# Nanobody mutations against a Collinsella HPr protein

The target is an HPr family phosphocarrier protein from Collinsella: MIEFSHVISDAEGLHARPVALVASAVHPWESSVTVTCRGASTSARDLMGLMGLCARRGDELAVRVEGPDEEACAAALREVFTF

Starting nanobody, numbered sequentially: QVQLQESGGGLVAAGGSLRLSCAASGNISSINWMGWYRQAPGKERELVASILINGITTYADSVKGRFTISRDNAKNTVYLAMASLKPEDTAVYYCAAVSIDTVNFGPPPGSLEEYWGQGTQVTVSS

The predicted pose of the binder on its target:
């Protein structure tokens, strides 16, 4: 199990563009990826769930990666959490 | 529908080079992710390299430093430049792509759609 966090700097928060980027980045991996914001959690594979977090600039996203390819998956995901 | 066509596979001596191409055609508005998988006989299919629409790339450890993925977004084409080939790189190489379909009337985004090519054989002789 690998965890990391990201504080959103994008003025529009976790809007459709970063949601699409995150979902695309997790696609090739087998690990489960959970994103948590202010106590609410969703899968990074769930486009509607990610939008539904309503995460805003300044919010902290906690990302949990768990599975057989978790190290490679987490490394790839760190690259896309720059919004 | 989107169709993927691989080309560039073949037989090459160890230490040699090949370049694979994969062209996407059909009614595509955007492709968010493109990648190459490979499958050797009796083994599970594995990710070799991928590239996101914003240019971020991922490589399997076994090919880092030898393979390079790139894409031409205007042509919806992805390339895999393979150098310093080894017999263990022998496999059928498959192109794959992901498109995210956005539902009308704003958020949320639609579903994620995945597309696969037919595969191209790469054989590296010792």
């Amino acid at each position: 199990m690998i965890e990391f966090s990201h504080v959103i700097s994008d003025a529009e928060g976790l809007h459709a563009r970063p949601v699409a980027l995150v979902a695309s980045a997790v696609h090739p991996w087998e690990s489960s990826v959970t994103v948590t914001c202010r106590g609410a959690s969703t899968s990074a594979r769930d486009l509607m769930g990610l939008m539904g977090l309503c995460a805003r600039r300044g919010d902290e996203l906690a990302v949990r990666v768990e599975g057989p390819d978790e190290e490679a998956c987490a490394a790839a995901l760190r690259e896309v959490f720059t919004f | 529908q989107v169709q993927l066509q691989e080309s560039g596979g073949g037989l090459v001596a160890a230490g040699g080079s090949l370049r694979l191409s994969c062209a996407a055609s059909g009614n595509i508005s955007s492709i968010n992710w493109m990648g190459w998988y490979r499958q050797a006989p009796g083994k599970e299919r594995e990710l070799v390299a991928s590239i996101l629409i914003n240019g971020i790339t991922t490589y399997a450890d076994s090919v880092k430093g030898r393979f390079t993925i790139s894409r031409d977004n205007a042509k919806n084409t992805v390339y895999l430049a393979m150098a310093s080939l080894k017999p263990e790189d022998t496999a059928v190489y498959y192109c794959a792509a992901v498109s995210i379909d956005t539902v009308n009337f704003g958020p949320p985004p639609g579903s994620l759609e995945e597309y696969w090519g037919q595969g191209t054989q790469v054989t590296v002789s010792s």

All structures here are computed, and every binding outcome is a prediction drawn from their interfaces rather than a measurement.

## Contacts in the CDR loops

Step 1. Leu52Val shortens a binder CDR2 residue that rests on target Leu21, Ser24 and Ala25. Is predicted binding increased, decreased or unchanged?

Result: Greatly decreased, so the starting design remains the parent. No reliable pose emerges. Valine may be too short to reach this helix face.

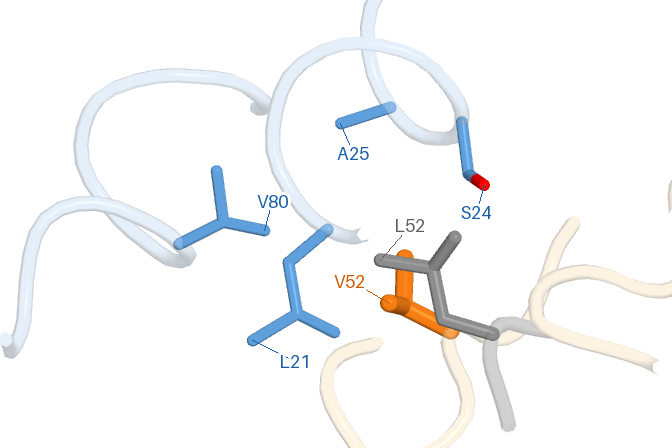
Leu52Val beside target Leu21, Ser24 and Ala25, with the old side chain gray, the new one orange and target residues blue. Only one of the repeated predictions is pictured each time, with dashes for its possible hydrogen bonds; the text follows the consensus of the predictions, so the two can differ.

Step 2. Leu112Gly removes a CDR3 side chain lying against target His27. Which is predicted to bind more tightly, variant or parent?

Result: The parent, by far. The variant's placement is uncertain; glycine probably gives up packing and loosens the loop.

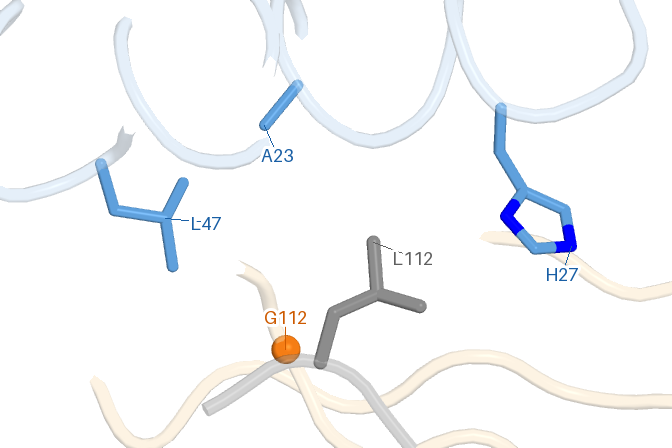
Leu112Gly near target Ala23, His27 and Leu47.

Step 3. Val98Ala trims another CDR3 contact with target His27. Does it raise, lower or preserve predicted binding?

Result: It lowers it sharply and is dropped. With no dependable pose, one can only infer that valine's methyl groups help seat the histidine ring.

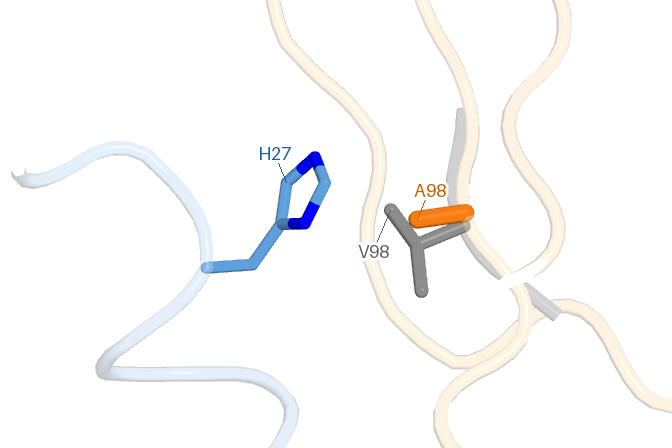
Val98Ala, overlaid on the parent's pose, beside target His27.

Step 4. Asn32Gly/Leu52Ile/Ile56Phe changes CDR1 and CDR2. Binder Asn32 grazes target Ala20 and Ser24, Leu52 covers Leu21, Ser24 and Ala25, and Ile56 meets Glu79 and Val80. Is this a predicted gain or loss?

Result: A large loss, so the parent stays. The complex is not confidently modelled. Isoleucine branches near the backbone, like the valine tried at 52, and may fit poorly, but no mutation is isolated.

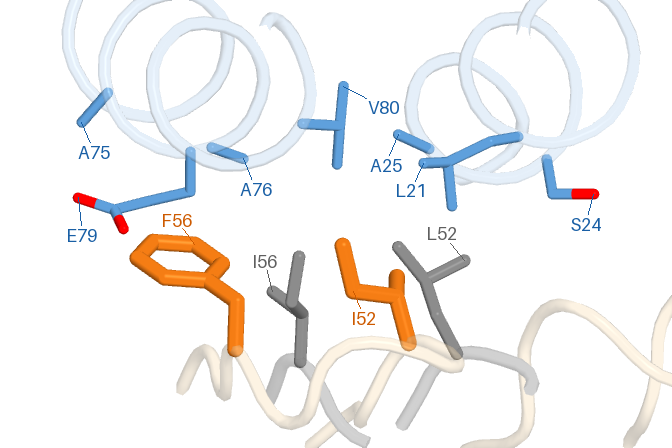
Leu52Ile and Ile56Phe near target Leu21, Ser24, Ala25, Glu79 and Val80.

Step 5. Gly110Ile adds bulk where CDR3 just brushes target Leu47. Does the variant retain, exceed or fall short of the parent's predicted binding?

Result: It falls far short and is discarded. Its pose is unresolved. The loop may need glycine's backbone freedom, or lack room for a branched side chain.

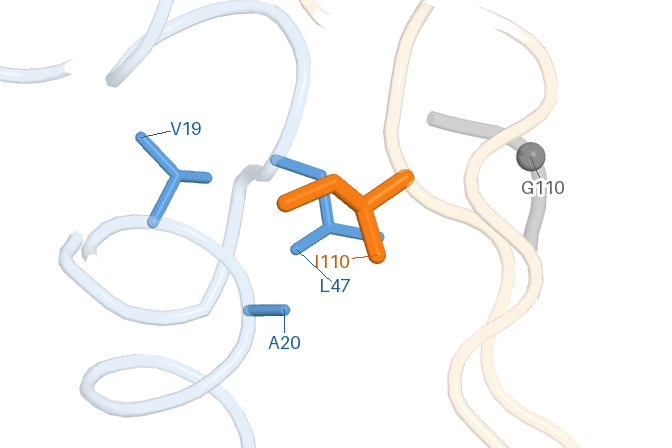
Gly110Ile, overlaid on the parent's pose, near target Val19, Ala20 and Leu47.

Step 6. Leu52Phe/Thr58Met/Leu112Phe enlarges three binder residues. Leu52 lies on target Leu21, Ser24 and Ala25, Thr58 on Trp29, and Leu112 on His27. Is predicted binding increased, decreased or unchanged?

Result: Greatly decreased, and the parent is kept. No trustworthy pose is found. Crowding is plausible, though any of the mutations could be responsible.

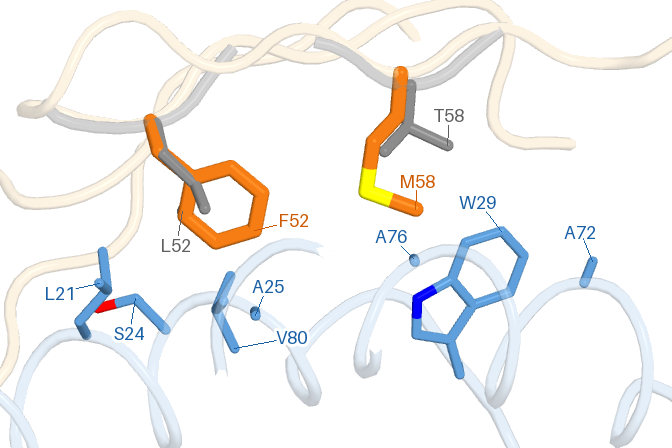
Leu52Phe and Thr58Met, overlaid on the parent's pose, near target Leu21, Ser24, Ala25 and Trp29.

Step 7. Ile56Arg/Pro109Asn/Glu114Leu alters both CDR2 and CDR3. Binder Ile56 contacts target Glu79 and Val80, Pro109 contacts Leu47 and Met51, and Glu114 packs against and hydrogen-bonds to His27. Which has the tighter predicted binding, variant or parent?

Result: The parent, by a wide margin. The variant has no clear pose. Two nonpolar contacts turn polar and leucine cannot supply the hydrogen bond, but these possible costs cannot be separated.

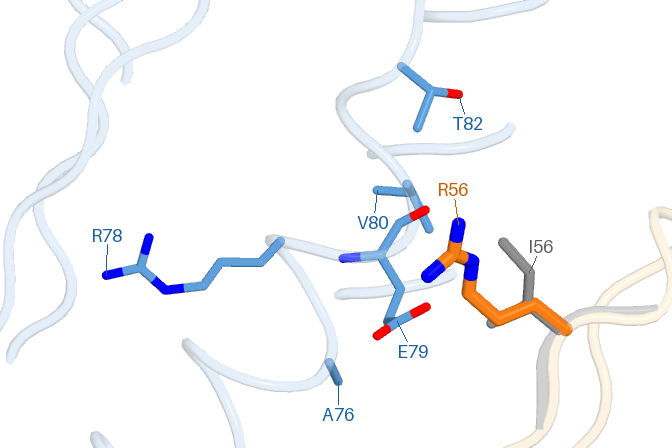
Ile56Arg, overlaid on the parent's pose, near target Arg78, Glu79 and Val80.

## The middle of CDR3

Step 8. Pro108Leu replaces a binder proline resting on target Met48. Does it raise, lower or preserve predicted binding?

Result: It lowers it greatly and is rejected. The binder cannot be placed reliably. Leucine is also nonpolar, so its shape may be the difficulty.

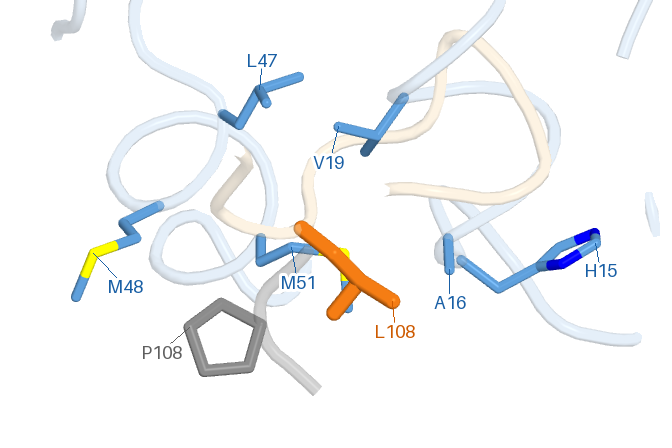
Pro108Leu, overlaid on the parent's pose, near target Leu47, Met48 and Met51.

Step 9. Pro107Arg changes the neighboring binder proline, which has no consistent target contact. Would it be a predicted gain or loss?

Result: A gain, and the variant becomes the parent. Arg107 makes no consistent contact either, so contacts do not explain this. Loop shape or added positive charge might contribute.

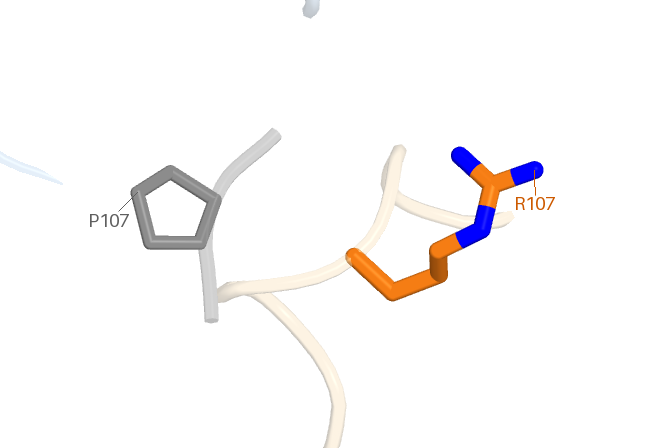
Pro107Arg, with the earlier binder overlaid on the new pose and no target residue close enough to draw.

## Around target His27 and Leu47

Step 10. Glu114Tyr puts an aromatic ring in place of the CDR3 glutamate that packs and hydrogen-bonds with target His27. Does the variant retain, exceed or fall short of the parent's predicted binding?

Result: It falls short and is set aside. The pose is uncertain. Tyrosine can form hydrogen bonds, but its rigid ring may misplace the hydroxyl.

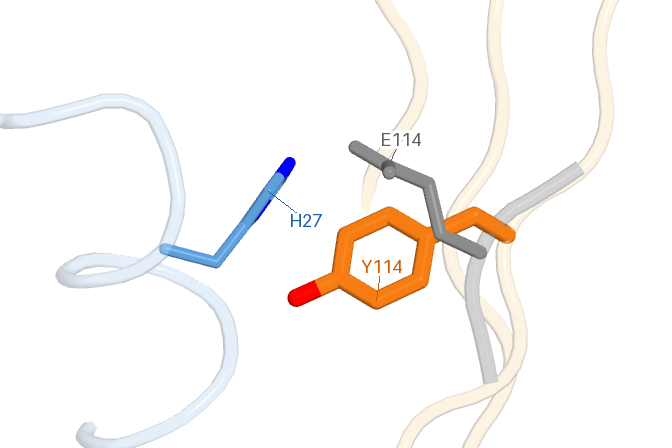
Glu114Tyr beside target His27.

Step 11. Glu114Ser puts a small polar residue at that same His27 contact. Is predicted binding increased, decreased or unchanged?

Result: Greatly decreased, so Glu114 stays. No convincing pose appears. Serine probably lacks the reach to pack against the histidine.

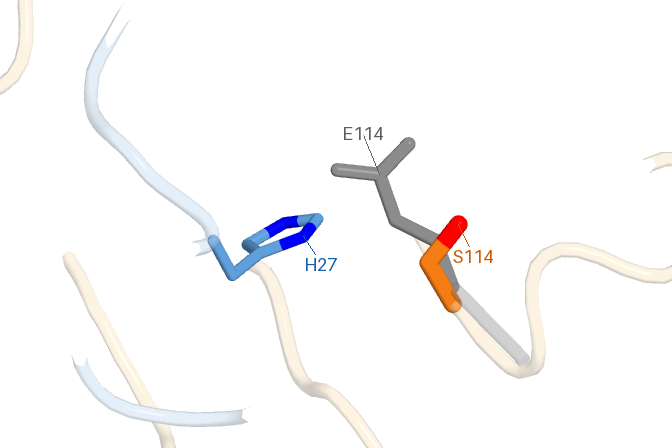
Glu114Ser, overlaid on the parent's pose, beside target His27.

Step 12. Asn54Asp/Ile100Leu/Phe105Glu spans CDR2 and CDR3. Binder Asn54 touches target Leu21, Ile100 touches Ala20 and Leu47, and Phe105 touches Ala16 and Met51. Which is expected to bind more tightly, variant or parent?

Result: The parent, by far. The variant's docking is unsettled. Carboxylates beside nonpolar surfaces are costly to strip of water, a possible cause, though Ile100Leu could also matter.

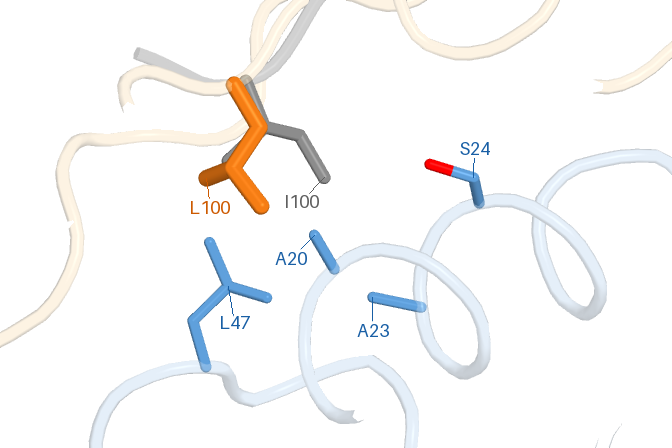
Ile100Leu near target Ala20, Ala23, Ser24 and Leu47.

Step 13. Glu114Lys reverses the charge of the binder residue hydrogen-bonded to target His27. Does it raise, lower or preserve predicted binding?

Result: It raises it greatly, and this variant is the new parent, carrying Arg107 and Lys114. Lysine packs on His27 with no hydrogen bond in this model. Together with tyrosine and serine, this suggests that a long, flexible side chain suits the site. Positive charge may help against this acidic target, but the contacts alone do not explain the gain.

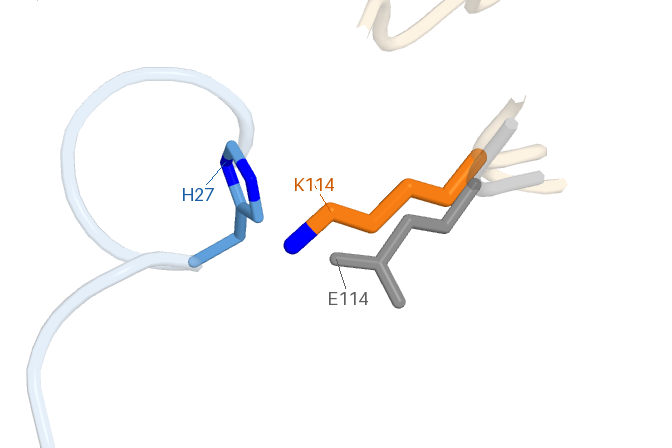
Glu114Lys beside target His27.

## CDR1 and the middle of CDR3

Step 14. Trp33Thr/Pro108Ile/Pro109Phe changes three packing residues. Binder Trp33 now spans target Ser24, His27 and Pro28, Pro108 meets Met48, and Pro109 meets Ala16, Leu47 and Met51. Is this a predicted gain or loss?

Result: A large loss, leaving the parent in place. No pose is well supported. Losing tryptophan's broad face could be to blame, as could reshaping CDR3.

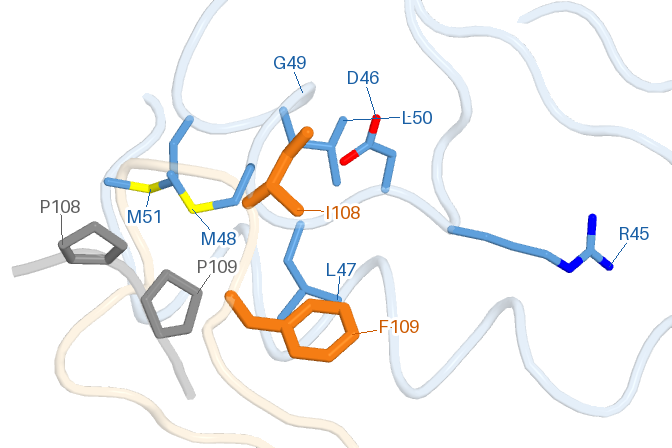
Pro109Phe and Pro108Ile, overlaid on the parent's pose, near target Leu47, Met48 and Met51.

Step 15. Phe105Met/Arg107Leu/Gly110Thr alters light CDR3 contacts. In this parent, Phe105 skims target His15, Arg107 skims Ala16 and Met51, and Gly110 skims Leu47. Does the variant retain, exceed or fall short of the parent's predicted binding?

Result: It falls short and is not kept. Met105 and Leu107 make no lasting contact, while Thr110 still grazes target Leu47. Such small differences explain little; losing the arginine or the glycine would fit steps 9 and 5.

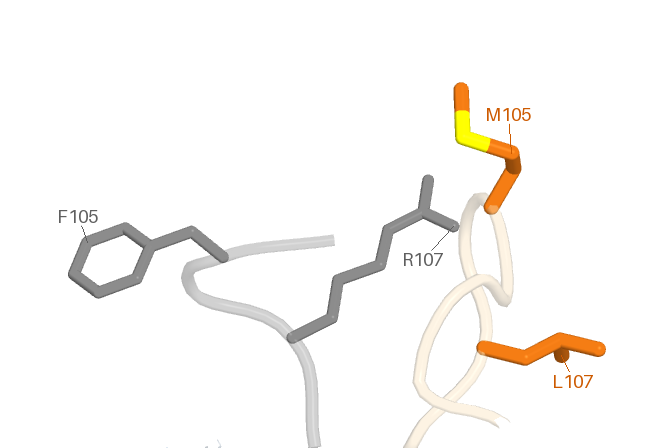
Phe105Met and Arg107Leu, with the parent overlaid on the variant's pose and no target residue close enough to draw.

Step 16. Asn32Tyr/Pro108Tyr/Ser111Arg introduces larger side chains. Binder Asn32 lightly touches target Ala20 and Ser24, Pro108 rests on Met48, and Ser111 has no regular contact. Is predicted binding increased, decreased or unchanged?

Result: Increased, and all three mutations are kept. Tyr32 packs on target Ala20 and Leu21, Tyr108 keeps the Met48 contact, and Arg111 has no regular partner. Fuller packing at 32 is a plausible reason, and a flat ring may suit Met48 better than leucine does, but no mutation can be credited alone.

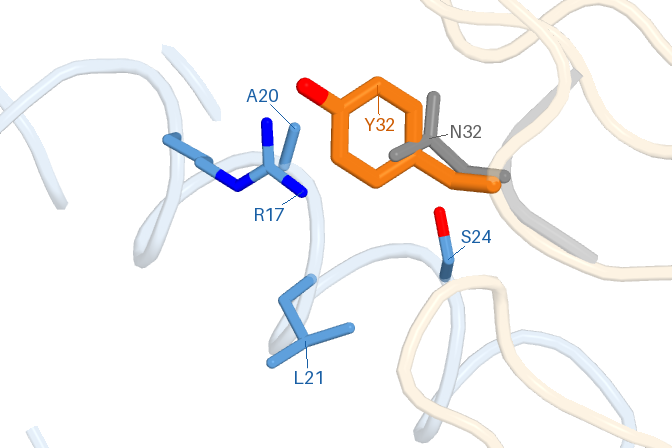
Asn32Tyr near target Arg17, Ala20, Leu21 and Ser24.

## The whole interface

The best design is Asn32Tyr/Pro107Arg/Pro108Tyr/Ser111Arg/Glu114Lys, with a confidently modelled interface and far better predicted binding than the start.

Its sequence: QVQLQESGGGLVAAGGSLRLSCAASGNISSIYWMGWYRQAPGKERELVASILINGITTYADSVKGRFTISRDNAKNTVYLAMASLKPEDTAVYYCAAVSIDTVNFGRYPGRLEKYWGQGTQVTVSS

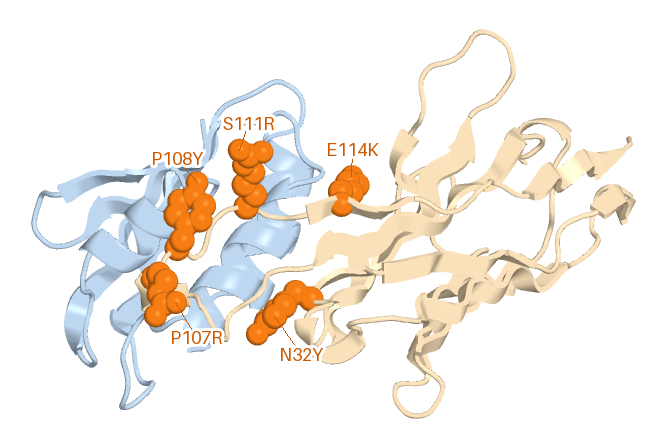
The final complex, with the target pale blue, the binder pale orange and side chains that differ from the start as orange spheres.

The predictions favor mostly nonpolar coverage of the target helix from Ala16 to His27. Binder Tyr32, Leu52, Asn54 and Ile100 cover its Ala20, Leu21, Ser24 and Ala25, while Thr102 meets Ala16 and Leu112 meets Ala23. Target His27 is enclosed by Trp33, Val98 and Lys114, which hydrogen-bonds to it in the final model. At the edges, binder Tyr108 and Pro109 lie on target Met48 and Leu47, binder Ile56 on Glu79 and Val80, and the binder's framework Leu47 on Pro28.

Single mutations give the firmest guidance: the predictions favor leucine at 52 and 112, valine at 98, glycine at 110, arginine at 107 and especially lysine at 114. The tyrosines at 32 and 108 and arginine at 111 are supported only as a group. The models disfavor shrinking the side chains at 52, 98 and 112, placing leucine at 108 or isoleucine at 110, and using serine or tyrosine at 114.